# Fitting a nanobody to the strands and loops of a STAS domain

A surface that mixes nonpolar side chains with charged and hydrogen-bonding groups poses a double problem: a binder must cover the former while compensating the latter for any water they lose. The target here, a STAS domain-containing protein from Ignatzschineria, presented such a surface.

Target sequence: MEKRIAEVVEEASIYQLKGCFDKFTIPEKWKQLKGQWESNPPSVIDLSGVEECDSALIALLVEAKRLSPNLAIDSIPENLVQLLELYQVKDLFS

Starting nanobody: DVQLQASGGGSVQAGGSLRLSCVASQNISIFTIVGWYRQVPGSQRERVALIANDKPLYAGSVEGRFTISRDNAKNSIYLQMNNLKPEDSAVYYCRAVRLYQYWGQGTQVTVSS

Residues were numbered sequentially along each chain, without an antibody numbering scheme. In the starting binder, Thr32 and Ile33 of CDR1 lay against target Ser94, Ala72 and Asp74. In CDR2, Asn53 hydrogen-bonded to the backbone of target Asn70 and Leu71, Lys55 bonded to target Ser43, and Leu57 joined framework Arg47 against target Ile14. In CDR3, Arg95 formed a salt bridge with target Asp74, Arg98 met target Ser94, and Leu99 rested on target Lys90 and Ser94.

All structures and outcomes were computed, and none was checked by experiment. Each step made replacements in the parent, meaning the best binder design so far, and was judged against it.

## The CDR2 edge and the CDR3 loop

Step 1 combined Asp54→Gly, Lys55→Gly and Leu99→Met, and the variant was predicted to bind worse. Asp54 had only grazed target Asn70, but Lys55 had hydrogen-bonded to target Ser43, and neither glycine held a contact. Met99 kept target Lys90 while trading Ser94 for Ile76. The lost bond and a more flexible CDR2 were plausible costs.

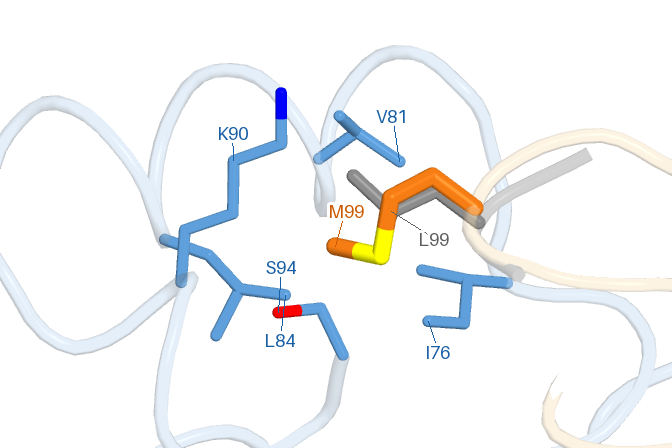
Leu99→Met near target Ile76, Lys90 and Ser94, with the old side chain gray, the new one orange and target residues blue. Each close-up shows one of several predicted models, with close polar atoms joined by dashes; the text counts only contacts that most of the models share.

With Arg95→Lys and Arg98→Thr, step 2 was predicted to bind better and became the parent. Lys95 preserved the salt bridge to target Asp74, while Thr98 left target Ser94 and only brushed Ile73. Nearby, binder Leu99 reached target Phe93, and binder Gln101 gained a hydrogen bond to target Ser75. The smaller side chains may have let CDR3 settle more closely, although neither could be credited alone.

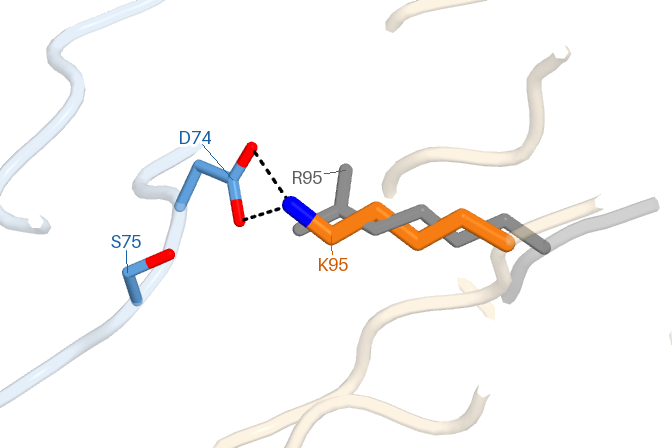
Arg95→Lys beside target Asp74 and Ser75.

## Around target Val44 and Ala72

Step 3 introduced Thr32→Met, Ala52→Val and Asn53→Ser, giving a design predicted to bind worse. Met32 added target Ala72, and Val52 pressed against target Val44. However, the shorter Ser53 lost the hydrogen bond to the backbone of target Asn70, and binder Lys55 lost its bond to target Ser43. Extra nonpolar contact apparently did not repay these polar losses.

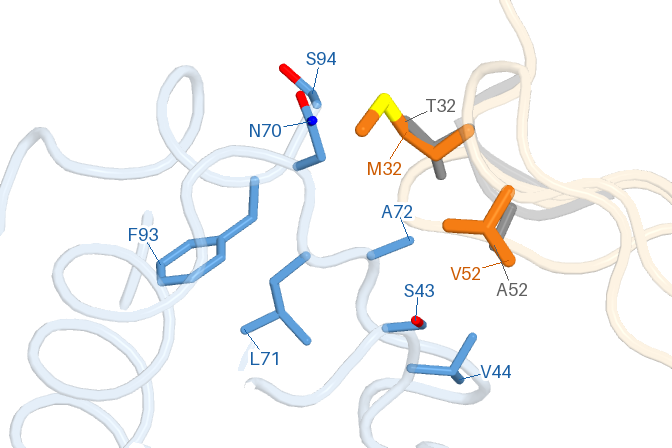
Thr32→Met and Ala52→Val with target Val44, Ala72 and Ser94.

Thr32→Arg, Ile33→Thr and Tyr100→Pro followed in step 4, which was predicted to bind far worse. Ile33 had spanned target Val44, Ala72 and Asp74, whereas threonine reached only Ala72. Pro100 gave up light contact with target Val81 and Glu85, and the hydrogen bonds from binder Lys55 and Gln101 disappeared. New bonds, from Arg32 to target Asn70 and from binder Tyr37 to target Asp74, evidently could not compensate.

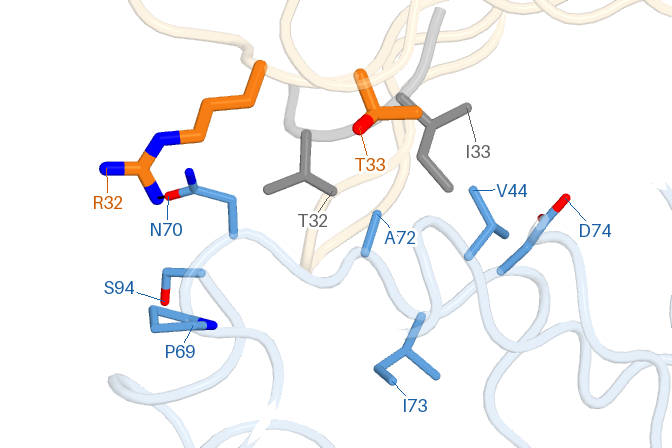
Ile33→Thr and Thr32→Arg near target Val44, Asn70, Ala72 and Asp74.

Step 5 paired Ala52→Tyr with Gln101→Asn and was predicted to bind far worse. No reliable model of the complex emerged. In the parent, Ala52 sat just against target Ser43, Val44 and Ala72, where an aromatic ring may have lacked room. Shortening Gln101 could also have broken its bond to target Ser75.

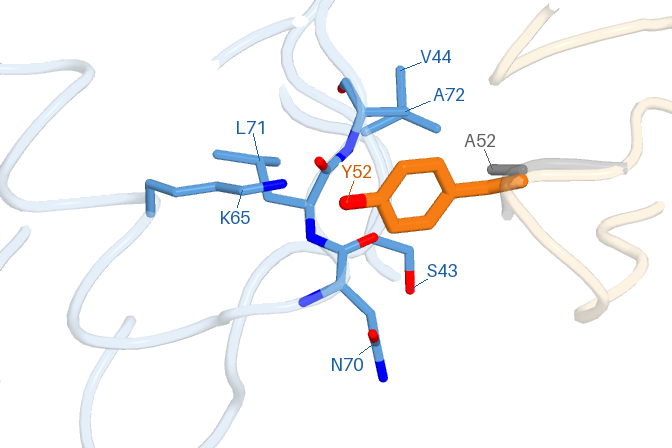
Ala52→Tyr, laid onto the parent's pose, near target Ser43, Val44 and Ala72.

## The patches at target Ile14 and Phe93

The step 6 variant, carrying Leu50→Glu, Leu57→Ile and Leu99→Met, was predicted to bind far worse. It could not be placed on the target with confidence. Both Leu50 and Leu57 had bordered target Ile14, so a carboxylate beside that nonpolar side chain was one suspect. Disturbing the fit of Leu99 against target Lys90, Phe93 and Ser94 was another.

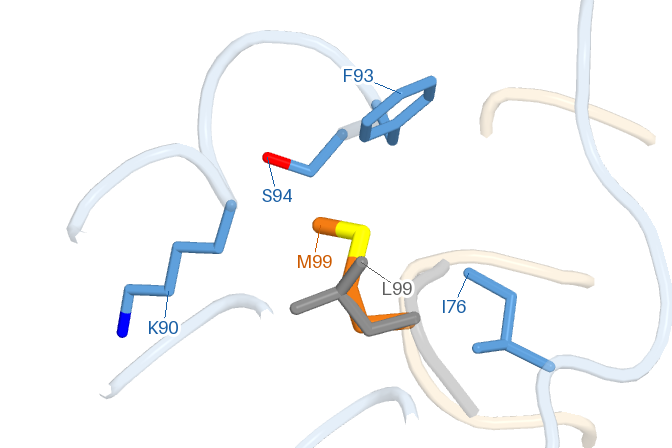
Leu99→Met, overlaid on the parent's pose, with target Ile76, Lys90, Phe93 and Ser94.

In step 7, Thr98→Tyr and Leu99→Asp made predicted binding far worse. Neither new side chain kept a stable contact. Thr98 had contributed little directly, but Leu99 had covered target Lys90, Phe93 and Ser94. Aspartate, short and strongly hydrated, probably could not substitute for that hydrocarbon surface, even with a target lysine nearby.

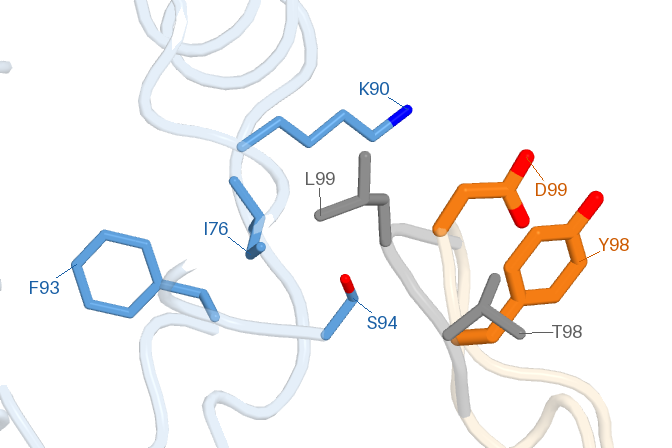
Leu99→Asp and Thr98→Tyr near target Lys90, Phe93 and Ser94.

Step 8 made the replacements Lys55→Glu, Leu57→Val and Leu99→Ile; the result was predicted to bind worse. Glu55 lost the hydrogen bond to target Ser43, while Val57 still met target Ile14. Ile99 shifted from target Phe93 and Ser94 toward Ile76 and Val81. The losses seemingly outweighed new bonds from binder Tyr37 and Lys95 to target Asp74 and Ser75, respectively.

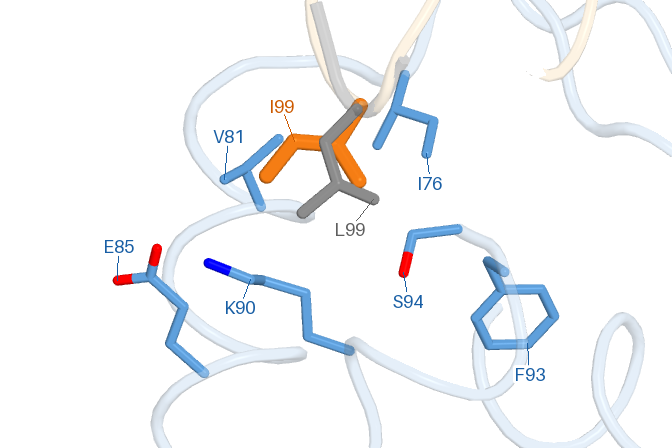
Leu99→Ile among target Ile76, Val81, Lys90 and Phe93.

After Ile33→Trp and Leu99→Gln in step 9, the nanobody was predicted to bind far worse. Its position on the target was left uncertain. Tryptophan may have been too bulky for the space Ile33 occupied over target Val44, Ala72 and Asp74, and glutamine put a polar amide where leucine had met target Phe93.

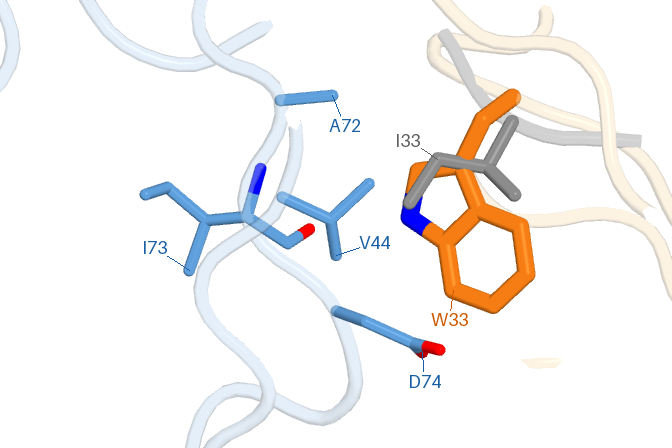
Ile33→Trp, laid onto the parent's pose, against target Val44, Ala72 and Asp74.

## Target Asp74 and the neighboring strands

Step 10 joined Thr32→Ile to the reversion Lys95→Arg and was predicted to bind worse. Ile32 added target Ala72, and Arg95 kept the salt bridge to target Asp74 while bonding to Ser75. Yet binder Val97 lost contact with target Asp74, and binder Gln101 lost its bond to target Ser75. Together with step 2, this suggested that arginine displaced its CDR3 neighbors, though neither step isolated it.

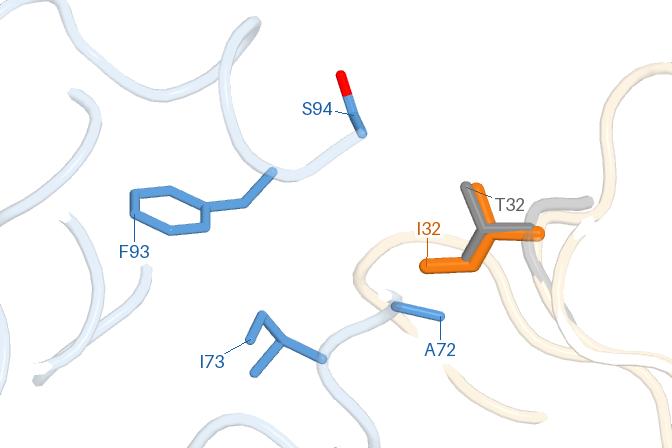
Thr32→Ile near target Ala72 and Ser94.

Thr32→Val, Leu50→Ile and Leu57→Ile came together in step 11, which was predicted to bind better, and all three passed into the new parent. Val32, a nonpolar match for threonine in shape, kept target Ser94 and added Ala72. Ile50 lightly touched target Val44 as well as Ile14, and Ile57 stayed on target Ile14. A subtly improved fit seemed likely, but reaching Ala72 was no guarantee, since Met32 and Ile32 had also done so.

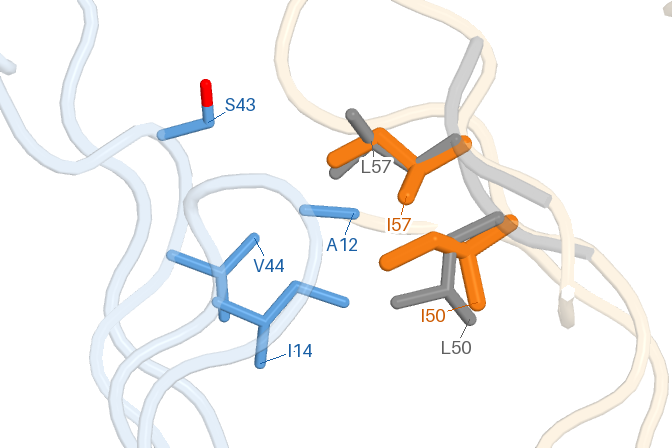
Leu57→Ile and Leu50→Ile with target Ala12, Ile14, Ser43 and Val44.

For step 12, with Lys95→His and Gln101→Tyr, the prediction was far worse binding. No dependable arrangement of the complex was found. Histidine, shorter than lysine and mostly neutral, was unlikely to preserve the salt bridge to target Asp74, and a rigid tyrosine ring may not have reproduced glutamine's bond to target Ser75.

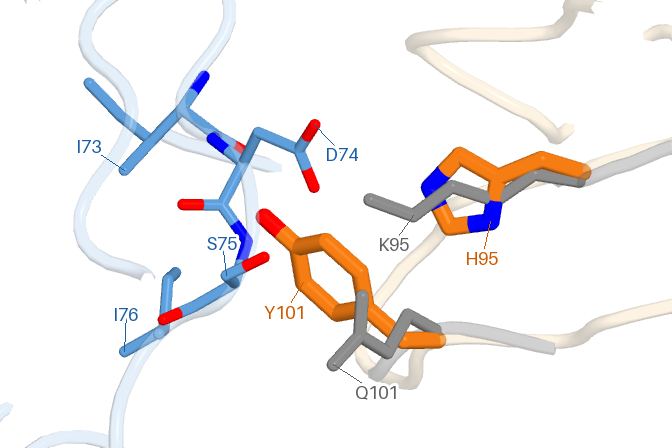
Gln101→Tyr and Lys95→His, overlaid on the parent's pose, beside target Asp74 and Ser75.

## CDR2 between target Asn70 and Ile14

Step 13 brought Ile33→Ser and Asn53→Ile, and the design was predicted to bind far worse. Without a trustworthy model, only the parent offered an explanation. Serine removed most of the hydrocarbon that had covered target Val44 and Ala72, while isoleucine removed the amide suited to bonding with the backbone of target Asn70.

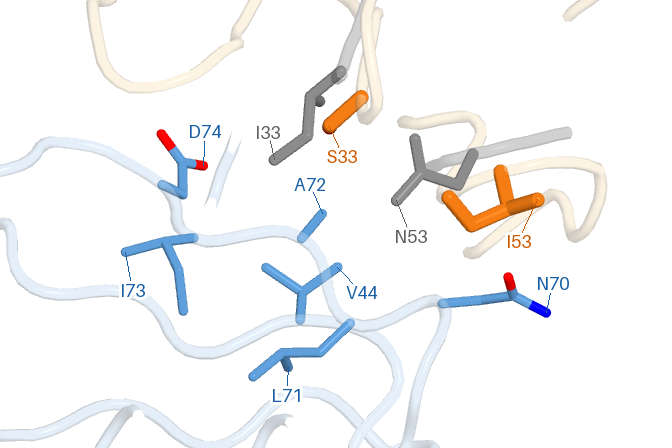
Ile33→Ser and Asn53→Ile near target Val44, Asn70, Ala72 and Asp74.

Asn53→Glu and Ile57→Trp, in step 14, gave a variant predicted to bind worse. Trp57 kept target Ile14 and extended to Glu11, and binder Tyr37 and Lys95 gained bonds to target Asp74 and Ser75. However, Glu53 met target Asn70 without hydrogen bonding, and binder Lys55 lost its bond to target Ser43. As in step 3, added bulk seemed a poor exchange for these bonds.

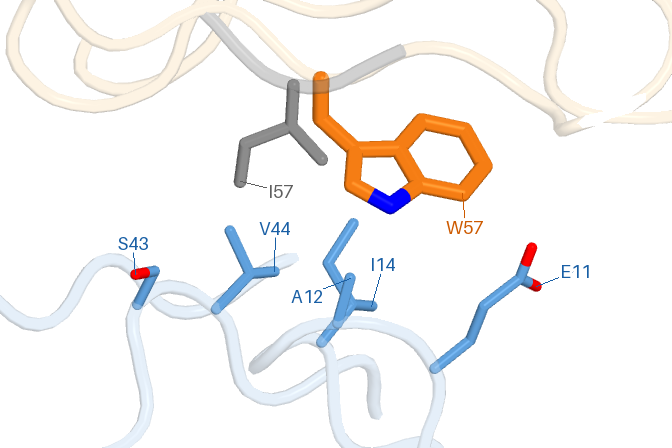
Ile57→Trp with target Glu11, Ile14 and Ser43.

Step 15 combined Ile50→Val, Ala52→Asp and Tyr100→Phe and was predicted to bind far worse. The complex could not be modelled convincingly. Val50 trimmed a side chain near target Ile14, and Phe100 retained the ring that had lain against target Val81. The least conservative replacement, a charge at position 52 beside target Val44 and Ala72, was the likeliest cause, though unproven.

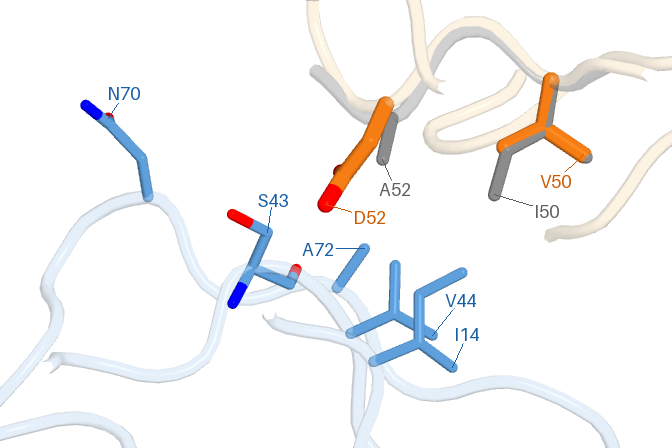
Ala52→Asp and Ile50→Val, laid onto the parent's pose, near target Ile14, Val44 and Ala72.

## Contacts across the three loops

With Ile33→Ala and Leu99→Ile, step 16 was predicted to bind worse. Ala33 only skimmed target Ala72 and no longer reached Val44 or Asp74. Ile99 retained target Lys90, Phe93 and Ser94, exchanging Val81 for Ile76, and binder Lys95 gained a bond to target Ser75. The space vacated at position 33 therefore seemed the larger cost.

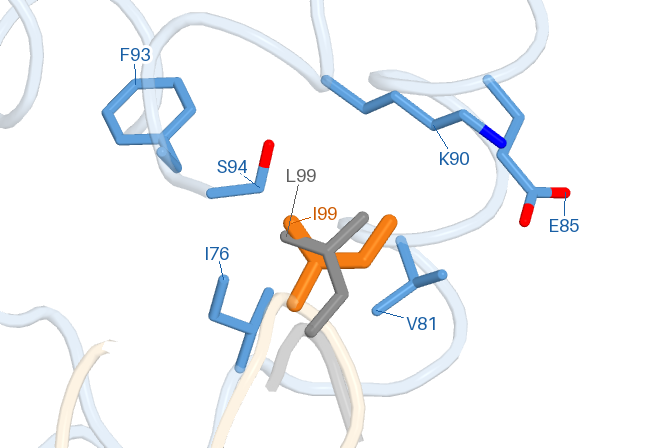
Leu99→Ile with target Ile76, Val81, Lys90, Phe93 and Ser94.

In step 17, Ile57→Thr, Lys95→Ser and Thr98→Ser produced a design predicted to bind far worse. Ser95 lost the salt bridge to target Asp74, and the nanobody adopted a different pose. Thr57, formerly isoleucine on target Ile14, now grazed target Asp91, while Ser98 brushed target Ser55, Ala56 and Ala59. The lost contacts had probably helped to orient the binder.

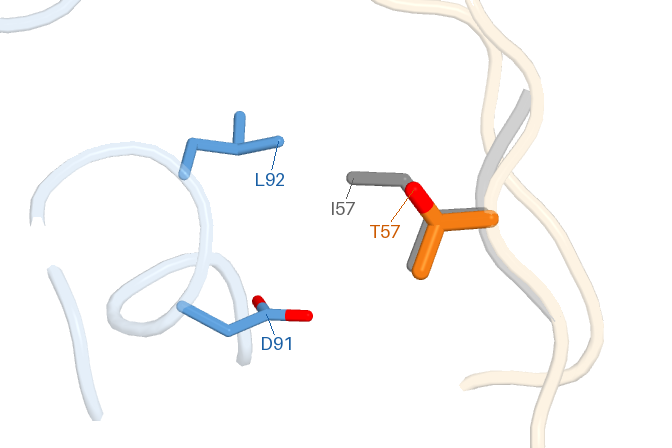
Ile57→Thr near target Asp91 and Leu92, with the parent laid onto the new pose.

Step 18 introduced Ile57→Gln and Leu99→Thr, and predicted binding was far worse. Gln57 remained on target Ile14 and hydrogen-bonded to Ser43, but binder Lys55 lost its own bond to that serine. Thr99 held only target Lys90, giving up Val81, Phe93 and Ser94. As in step 7, a short polar side chain appeared unable to cover this patch.

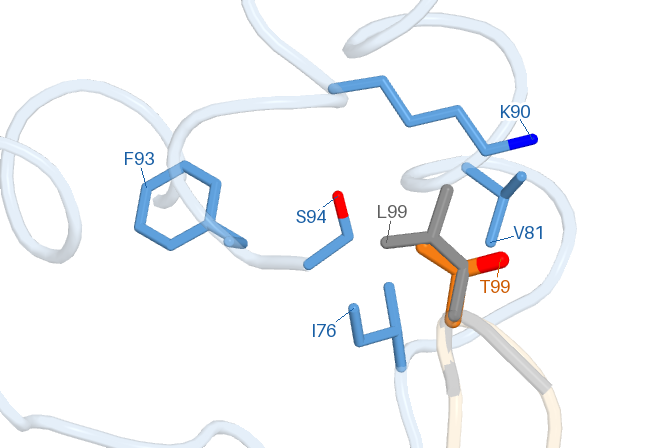
Leu99→Thr among target Val81, Lys90, Phe93 and Ser94.

The step 19 variant, with Val32→Leu and Asn53→Ile, was predicted to bind worse. Leu32 kept target Ser94 but lost Ala72. Ile53 came to rest on target Ala72, giving up the hydrogen bond to the backbone of Asn70. Nonpolar contact again seemed an inadequate substitute for that bond, although Leu32 may have shared the blame.

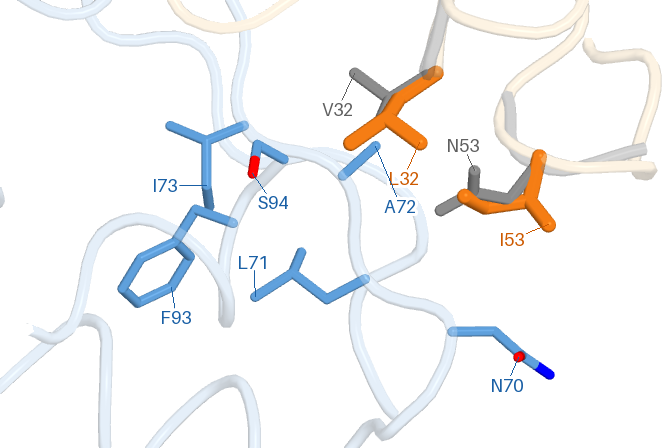
Val32→Leu and Asn53→Ile near target Asn70, Ala72 and Ser94.

## The whole interface

The best design was the one from step 11, carrying Thr32→Val, Leu50→Ile, Leu57→Ile, Arg95→Lys and Arg98→Thr. It was predicted to bind far better than the starting nanobody, and its interface was modelled with confidence.

Final sequence: DVQLQASGGGSVQAGGSLRLSCVASQNISIFVIVGWYRQVPGSQRERVAIIANDKPIYAGSVEGRFTISRDNAKNSIYLQMNNLKPEDSAVYYCKAVTLYQYWGQGTQVTVSS

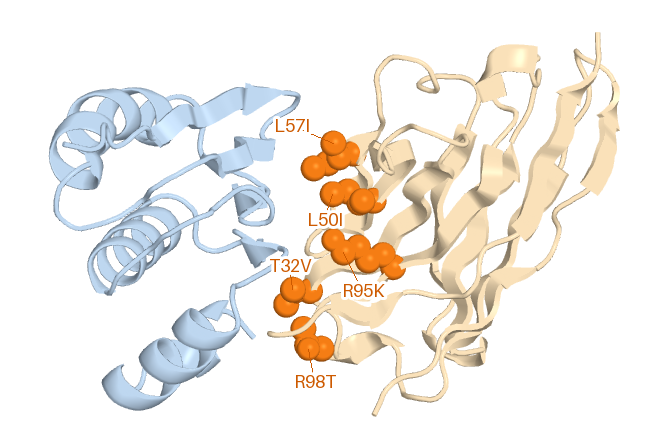
The final complex, with the target pale blue, the binder pale orange and side chains that differ from the start as orange spheres.

The predictions favored medium-sized aliphatic side chains on the binder: Ile33 over target Val44, Ala72 and Asp74, Ile57 on target Ile14, and Leu99 across target Val81, Lys90, Phe93 and Ser94. Val32 and Ile50 accompanied them, with a small alanine at position 52. Because replacements always came in groups, each individual preference remained an inference.

Among polar contacts, the predictions favored binder Lys95 paired with target Asp74, alongside a compact Thr98, and hydrogen bonds from binder Gln101, Lys55 and Asn53 to target Ser75, Ser43 and the Asn70 backbone, respectively. Framework Arg47 also formed a salt bridge with target Asp46.

They disfavored designs with bulk or charge at position 52, acid at 50, a much smaller or larger residue at 33, a polar residue at 99, or no positive charge at 95. Overall, predicted binding improved with modest adjustments of shape that preserved the salt bridge to target Asp74 and the CDR2 hydrogen bonds to target Ser43 and Asn70.